Client: The target is a DUF732 domain-containing protein from Nocardiopsaceae, possibly just one domain of it, and my binder is a nanobody.

Target: MRALTATLAALALTAATACGNSGPDLPEHEQAFLDALYEDAKQAGSGIHGLGDQDNLDLGYAVCEDLADGMAPTDVVASLQPAGEETPISKVASSLVGHADVYLCDTDE

Starting nanobody: QVQLVESGGALVQPGGSLRLSCAASGFAVRDGRMRWYRQAPGKEREWVAGMDDRFGLISYEDSVKGRFTISRDDARNTVYLQMNSLKPEDTAVYYCNVRLGGSYWGQGTQVTVSS

Structure prediction before any mutation:
């Protein structure tokens, strides 16, 4: 605690929570969301990773906002699947909603 | 400050049409995640339609697909809901909503579909 905070070498210990990626640091729950989403996208043949990590995170948090505003989960899925159009997002809409709910929406205490 | 003002709600007969307007101030509608919701008496508020320019999403709840059209006019900073082939089950207060880091709601406009 006090002694280890006085040693500059121990400083990197506290940074280990966030400094794992080549890009911006991501909390563990955000990385878990992306990992689950991209695994499902691979199985579905969706190129959703092409939106980029930040856009996919923003989309996941938009799902959380919609659920918090009282949208039924099925309506949130429908909101990601416009007019039966096949897009990278529409191919994984159910997975995106489910993973956001698990990893992004329930992380506050 | 973000403000949304809905208008255009009215009493119409089944099969009729209405166009709702949501005039926005404090932000540009193209930058927001714009949505329409409705709430019938004794029911929970439900999503109707959404427009998200960032992700290219224009989408509708299943029961209104093919009858309702969301659109916007950036010059007037206004979002519209064109409602065609109206049914009694469309009777509700219609709310405009935007997400801009927080959720902002209008006061609603009443749509009544009755013979």
């Amino acid at each position: 605690m006090r002694a280890l905070t006085a040693t500059l070498a121990a400083l990197a210990l506290t940074a280990a929570t966030a400094c794992g990626n080549s890009g911006p640091d991501l909390p563990e729950h955000e990385q878990a969301f992306l990992d689950a989403l991209y695994e499902d996208a691979k199985q579905a043949g969706s190129g959703i990773h092409g939106l980029g990590d930040q856009d996919n995170l923003d989309l996941g948090y938009a799902v959380c906002e919609d659920l918090a505003d009282g949208m039924a989960p099925t309506d949130v899925v429908a909101s990601l699947q416009p007019a039966g159009e096949e897009t990278p997002i529409s191919k994984v809409a159910s997975s995106l909603v489910g993973h956001a709910d698990v990893y992004l929406c329930d992380t506050d205490e | 400050q973000v403000q949304l003002v809905e208008s255009g709600g009215a009493l119409v007969q089944p099969g009729g049409s209405l166009r709702l307007s949501c005039a926005a101030s404090g932000f540009a509608v193209r930058d927001g995640r714009m949505r329409w919701y409705r709430q019938a008496p004794g029911k929970e508020r439900e999503w109707v339609a959404g427009m998200d320019d960032r992700f290219g999403l224009i989408s509708y709840e299943d029961s209104v697909k093919g009858r309702f059209t969301i659109s916007r006019d950036d010059a007037r900073n206004t979002v519209y809901l064109q409602m065609n082939s109206l049914k009694p089950e469309d009777t509700a207060v219609y709310y405009c909503n935007v997400r801009l880091g927080g959720s902002y709601w209008g006061q609603g406009t009443q749509v009544t579909v009755s013979s």

What is the site like?

Consultant: It is mostly helical. The target offers acidic residues, including Asp55, Asp58, Glu65, Asp66 and Asp69, and nonpolar ones, including Leu51, Leu59, Ala62, Leu80 and Ile89, with Met71 and Pro82 in loops. Numbering runs sequentially along each chain, without an antibody scheme. Every structure and binding effect here is computed, and none is measured.

Client: Mutations are always in the nanobody, and each round is compared with the best design so far, the reference. How does the starting design take Leu57→Ile and Arg99→Pro?

Consultant: Leu57, in CDR2, rests on the target's Leu80 and Pro82, while Arg99, in CDR3, forms salt bridges with Glu65 and Asp69. The pair is expected to hurt. No reliable bound structure emerges. Proline removes a charge and constrains the backbone, which may matter more than reshaping the leucine.

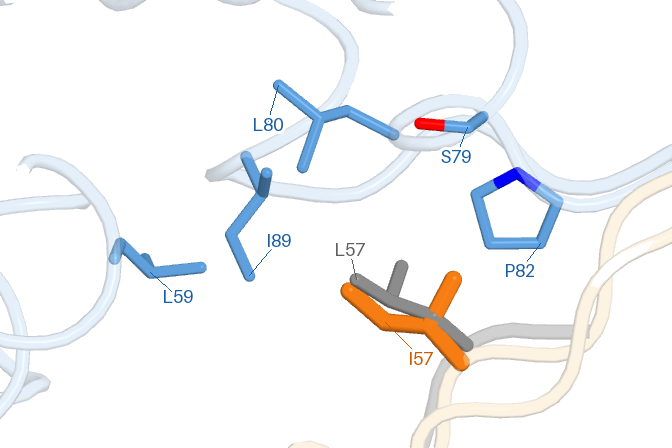
Leu57→Ile near the target's Leu80, Pro82 and Ile89, with the old side chain gray, the new one orange and target residues blue. The close-ups each come from a single predicted structure, whose polar contacts are dashed; the text goes by what most predictions agree on, which may be fewer bonds.

Client: What about Arg33→Trp with Arg99→His?

Consultant: Arg33, in CDR1, lies against the target's Ala62 and shares Glu65 with Arg99 as a salt-bridge partner. Predicted binding is much weaker. The nanobody's placement becomes uncertain, plausibly because tryptophan and mostly neutral histidine cannot supply the positive charge this acidic patch attracts.

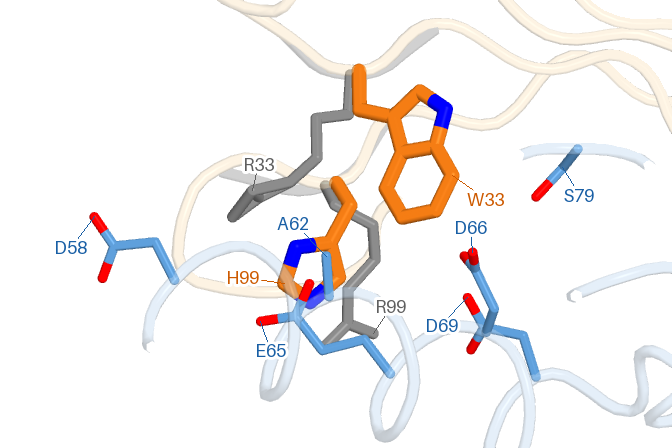
Arg33→Trp and Arg99→His laid onto the reference pose, near the target's Ala62, Glu65 and Asp69.

Client: And Leu57→Pro with Arg99→Leu?

Consultant: These replace the contact with the target's Leu80 and Pro82 and the bridges to Glu65 and Asp69. The change is computed to be strongly unfavorable, and it yields no dependable pose. Proline could distort CDR2, while leucine offers carboxylates no partner.

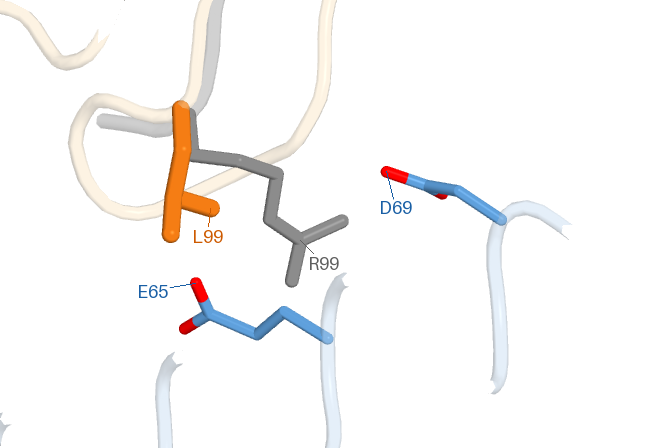
Arg99→Leu laid onto the reference pose, beside the target's Glu65 and Asp69.

Client: How do Arg35→Lys and Phe55→Leu fare?

Consultant: Arg35, in CDR1, pairs with the target's Asp66 and Asp69. Phe55, in CDR2, nestles against the target's Leu51, Asp55, Leu59 and Ile89. Predicted binding is weaker, with no trustworthy structure to inspect. Lysine keeps the charge, so I suspect leucine covers the nonpolar patch less well than the ring.

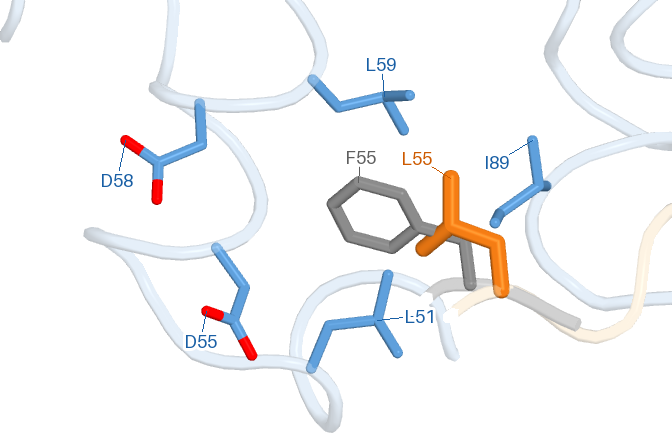
Phe55→Leu among the target's Leu51, Asp55, Leu59 and Ile89.

Client: What happens with Arg54→Lys and Arg99→Lys?

Consultant: Arg54, in CDR2, bridges to the target's Asp55 and Asp58, and Arg99 to Glu65 and Asp69. This is expected to help, and it becomes the reference. Lys54 keeps both bridges, while Lys99 pairs with Asp66 and Asp69 and still leans on Glu65. The slimmer charged tips may fit more easily here, though neither mutation can be credited alone.

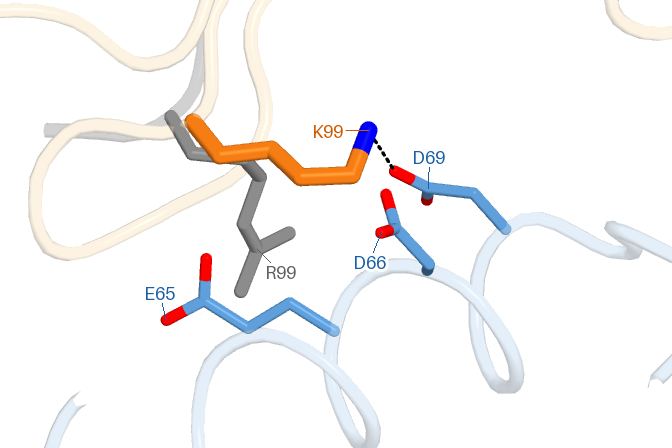
Arg99→Lys facing the target's Glu65, Asp66 and Asp69.

Client: On that reference, what do Phe55→Tyr and Leu57→Phe do?

Consultant: Phe55 sits on the patch around the target's Leu59, and Leu57 on Leu80 and Pro82. The combination is computed to be unfavorable. Tyr55 loses contact with the target's Asp55, and Phe57 trades Leu80 for Ile89. Two enlarged side chains may crowd each other.

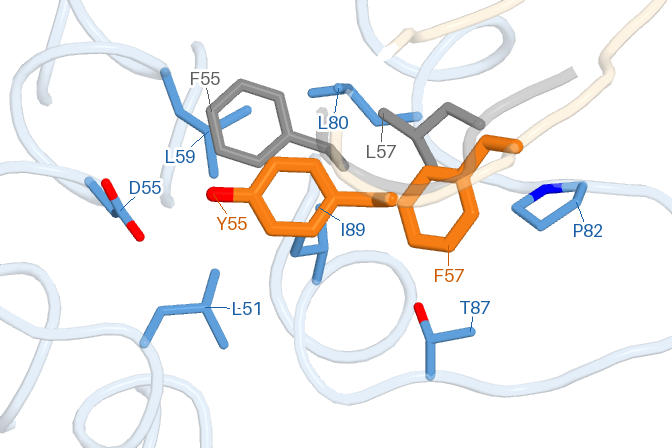
Phe55→Tyr and Leu57→Phe near the target's Leu59, Leu80, Pro82 and Ile89.

Client: Next is Lys54→Leu with Lys99→Gln.

Consultant: Lys54 pairs with the target's Asp55 and Asp58, and Lys99 with Asp66 and Asp69. Replacing them is expected to hurt badly. No convincing complex forms, probably because both acidic clusters lose a positive partner. Glutamine can hydrogen-bond but cannot make a salt bridge.

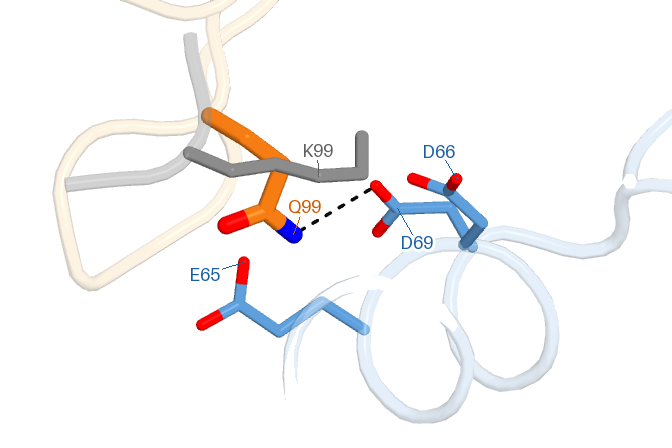
Lys99→Gln beside the target's Glu65, Asp66 and Asp69.

Client: And Lys54→Pro with Phe55→Leu?

Consultant: These neighbors hold the target's Asp55 and Asp58 and the nonpolar surface around Leu59. Predicted binding is far weaker, and the pose is unresolved. CDR2 gives up a charge and a ring while gaining a backbone constraint, any of which could contribute.

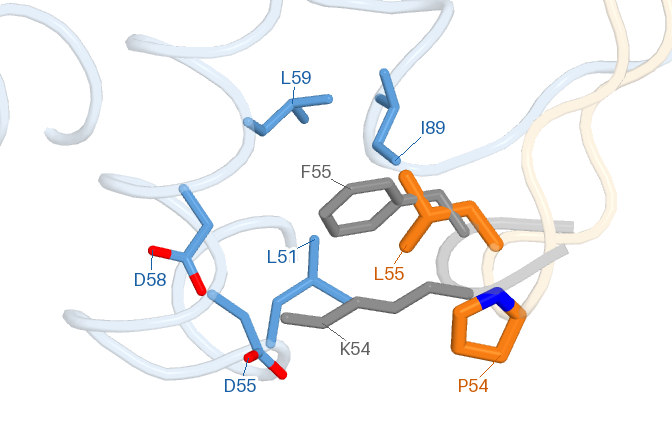
Lys54→Pro and Phe55→Leu near the target's Asp55, Asp58 and Leu59.

Client: What about Asp52→Phe with Leu57→Ile?

Consultant: Asp52, in CDR2, has no steady contact with the target, and Leu57 touches Leu80 and Pro82. Predicted binding is stronger, so both mutations enter the reference. Phe52 covers the target's Leu59 and Ala62, and Ile57 touches Leu80 and Ile89. Elsewhere, Lys99 lets go of Asp66, and the nanobody's Trp105 leaves Asp69. Added nonpolar packing, with less negative charge near an acidic target, probably outweighs those losses.

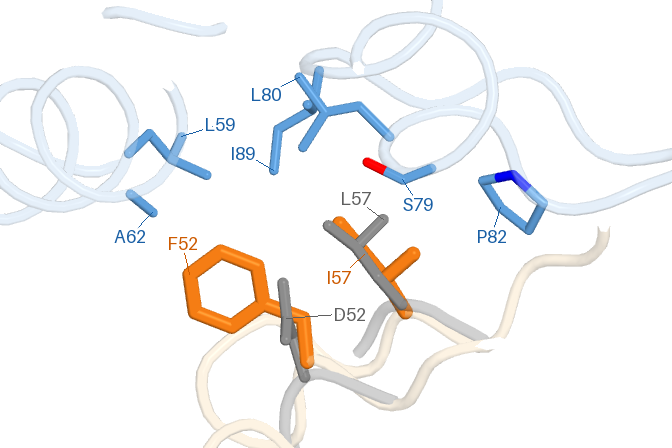
Asp52→Phe and Leu57→Ile near the target's Leu59, Ala62, Leu80 and Ile89.

Client: Then Phe52→Asp with Lys99→Arg?

Consultant: Phe52 lies over the target's Leu59 and Ala62, and Lys99 now bridges only to Asp69. This is computed to be highly unfavorable. Asp52 finds no lasting partner, although Arg99 bridges to both Asp66 and Asp69. Since position 99 stays paired, the lost ring and restored negative charge are the likelier cause.

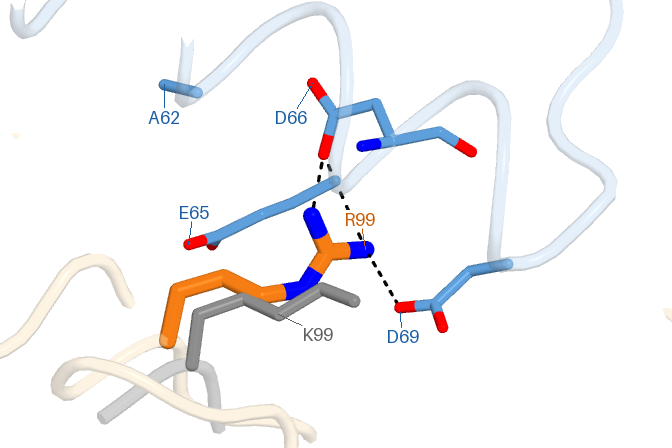
Lys99→Arg near the target's Glu65, Asp66 and Asp69.

Client: How about Phe55→Leu with Ile57→Trp?

Consultant: Phe55 touches the target's Leu51, Asp55, Leu59 and Ile89, and Ile57 meets Leu80 and Ile89. The pair is expected to hurt greatly, with no settled pose. Shrinking one side chain and enlarging the other may spoil the fit, even though both remain hydrophobic.

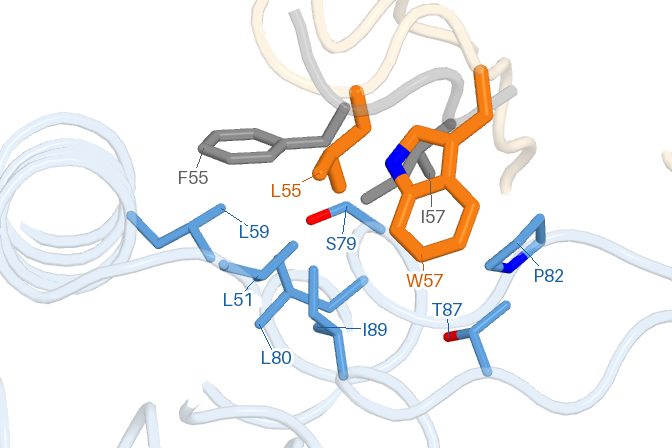
Phe55→Leu and Ile57→Trp near the target's Leu59, Leu80 and Ile89.

Client: What do Lys54→Arg and Lys99→Arg give?

Consultant: Lys54 pairs with the target's Asp55 and Asp58, and Lys99 with Asp69. Predicted binding is about the same, so the reference keeps its lysines. Arg54 retains both partners, and Arg99 bridges to Glu65 and Asp69. Charge appears to matter more than which residue carries it, and lysine's earlier edge may depend on its surroundings. This also points to Phe52→Asp as the problem when it accompanies Lys99→Arg.

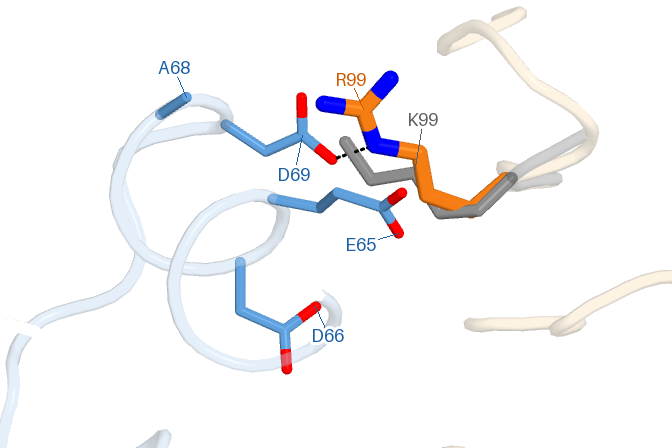
Lys99→Arg alongside the target's Glu65, Asp66 and Asp69.

Client: And Phe52→Leu with Phe55→Met?

Consultant: Both rings touch the target's Leu59, with Phe52 also on Ala62 and Phe55 reaching Ile89. Swapping them is computed to be very unfavorable. The complex cannot be placed reliably, suggesting that flexible nonpolar chains do not replace these broad, flat rings.

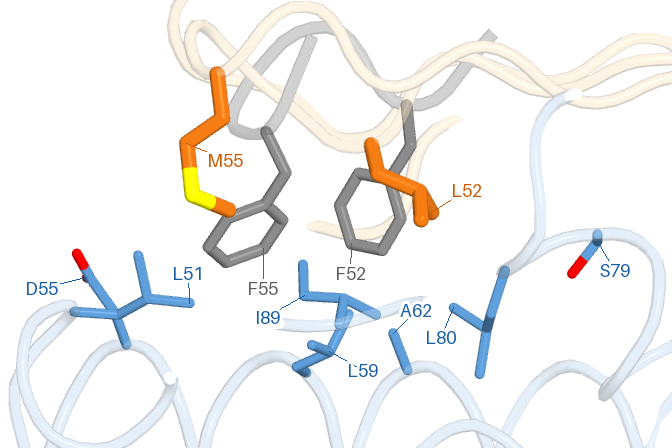
Phe52→Leu and Phe55→Met around the target's Leu59, Ala62 and Ile89.

Client: What about Lys54→His with Lys99→Pro?

Consultant: The lysines supply bridges to the target's Asp55, Asp58 and Asp69. Predicted binding is much weaker, and no credible pose results. Histidine is shorter and mostly uncharged, and proline has no charge, so lost electrostatic attraction is again a likely reason.

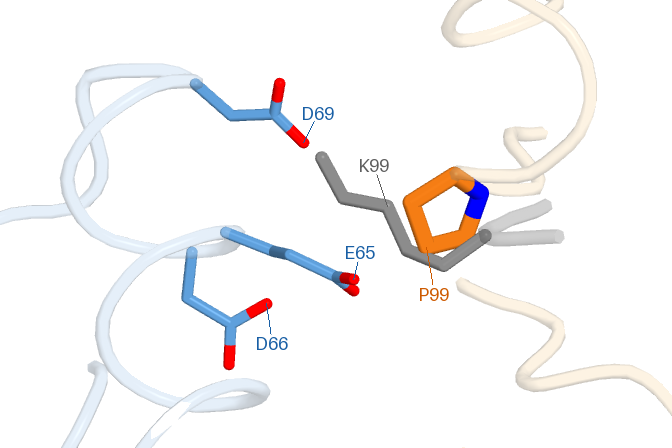
Lys99→Pro laid onto the reference pose, near the target's Glu65, Asp66 and Asp69.

Client: How do Phe52→Tyr and Phe55→Tyr compare?

Consultant: The phenylalanines cover the target's Leu51, Asp55, Leu59, Ala62 and Ile89 between them. Adding the hydroxyls is expected to hurt considerably. Yet both rings keep their partners, and Tyr55 adds hydrogen bonds to the backbone of the target's Asp55 and Leu59. The contacts do not explain this result, though burying polar groups may carry a cost.

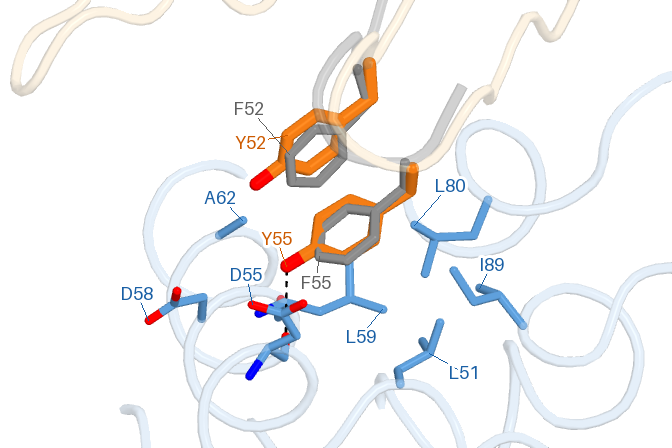
Phe52→Tyr and Phe55→Tyr near the target's Asp55, Leu59, Ala62 and Ile89.

Client: Next comes Arg35→Asn with Lys99→Tyr.

Consultant: In this reference, Arg35 pairs with the target's Asp66, and Lys99 with Asp69. The mutations are computed to be strongly unfavorable and leave the pose in doubt. Removing both neighboring charges may leave those aspartates uncompensated, and tyrosine adds bulk.

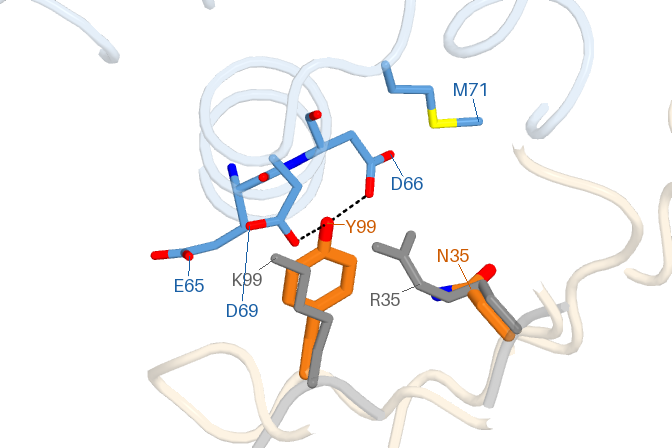
Arg35→Asn and Lys99→Tyr near the target's Glu65, Asp66 and Asp69.

Client: And Ser59→Gly with Ser103→Gly?

Consultant: The nanobody's Ser59, in CDR2, hydrogen-bonds to the backbone of the target's Ser79, and Ser103, in CDR3, to Asp69. Predicted binding is far weaker. Gly59 only grazes the target's Ala78 and Ser79, Gly103 makes no steady contact, and the nanobody's Glu61 comes close to the like-charged Asp75. Lost hydrogen bonds, looser loops and repulsion could all contribute.

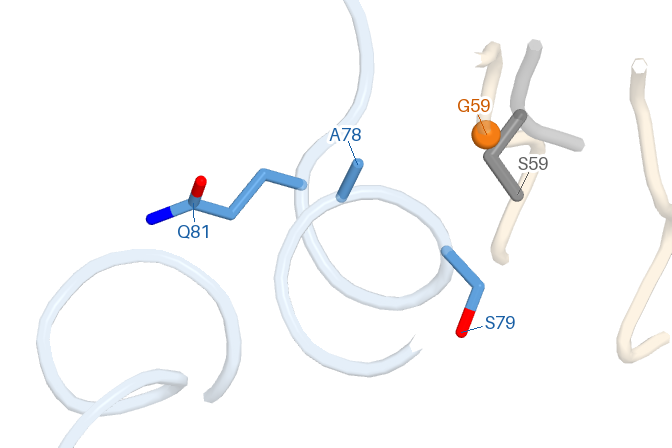
Ser59→Gly beside the target's Ala78, Ser79 and Gln81.

Client: What happens with Ile57→Thr and Ile58→Thr?

Consultant: Ile57 presses on the target's Leu80 and Ile89, while Ile58, also in CDR2, merely brushes Pro82. This is expected to hurt substantially, and no firm pose emerges. Threonine keeps the branching but is smaller and polar, which probably suits that nonpolar surface poorly.

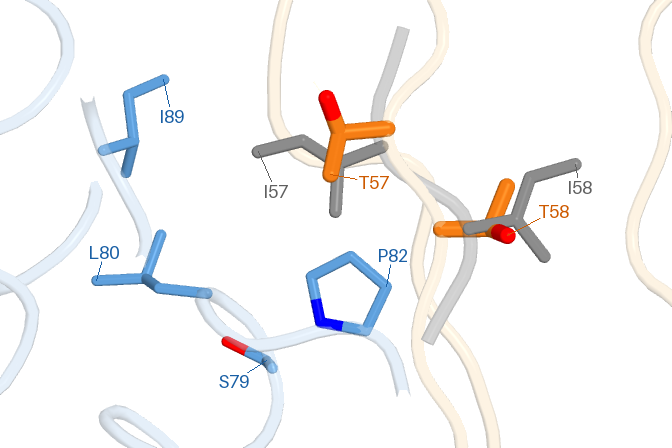
Ile57→Thr and Ile58→Thr near the target's Leu80, Pro82 and Ile89.

Client: And Arg35→Ser with Asp53→Glu?

Consultant: Arg35 bridges to the target's Asp66, whereas Asp53, in CDR2, has no steady contact. The pair is computed to be favorable and becomes the reference. Neither new residue engages the target steadily, but Lys99 regains its bridge to Asp66. Serine may relieve crowding between positive charges, although an indirect effect of Glu53 is also possible. Arg35 thus looks dispensable when Lys99 can take over, which the Asn35 and Tyr99 variant does not allow.

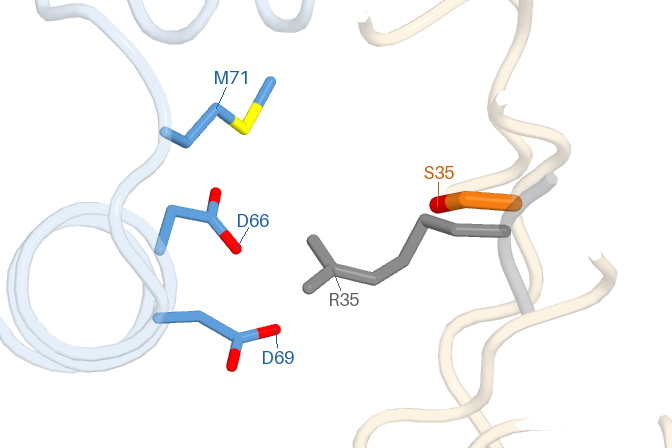
Arg35→Ser near the target's Asp66, Asp69 and Met71.

Client: Which design is best overall?

Consultant: This latest reference, carrying Arg35→Ser, Asp52→Phe, Asp53→Glu, Arg54→Lys, Leu57→Ile and Arg99→Lys. Its predicted binding is much stronger than the starting design's, and its interface is modelled with confidence.

Final nanobody: QVQLVESGGALVQPGGSLRLSCAASGFAVRDGRMSWYRQAPGKEREWVAGMFEKFGIISYEDSVKGRFTISRDDARNTVYLQMNSLKPEDTAVYYCNVKLGGSYWGQGTQVTVSS

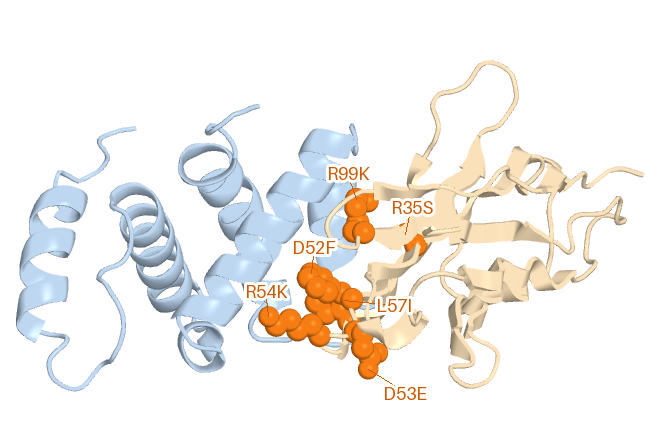
The whole final complex, with the target pale blue, the nanobody pale orange and side chains that differ from the start as orange spheres.

Client: So what does this target want from a binder?

Consultant: The predictions favor a nonpolar CDR2 surface flanked by positive charges. Phenylalanines at nanobody positions 52 and 55 cover the target's Leu59, with Ala62 on one side and Ile89 on the other, while Ile57 meets Leu80 and Ile89. Position 54 suits lysine or arginine facing Asp55 and Asp58, as does position 99 facing Asp69 and its acidic neighbors. Arg33 pairs with Glu65 and Asp66, while position 35 can be small.

The nanobody's Ser59 and Ser103 supply hydrogen bonds to the target's Ser79 backbone and Asp69. Framework Trp47 rests on Met71, Asp75, Ala78 and Ser79, though no round tests it.

Because the mutations come in pairs, individual preferences remain inferences. With that caution, the predictions argue against removing the charges at 33, 54 or 99, putting aspartate at 52, swapping the phenylalanines for tyrosine or aliphatic residues, making 57 bulky or polar, turning Ser59 and Ser103 into glycines, or placing proline in these contact loops.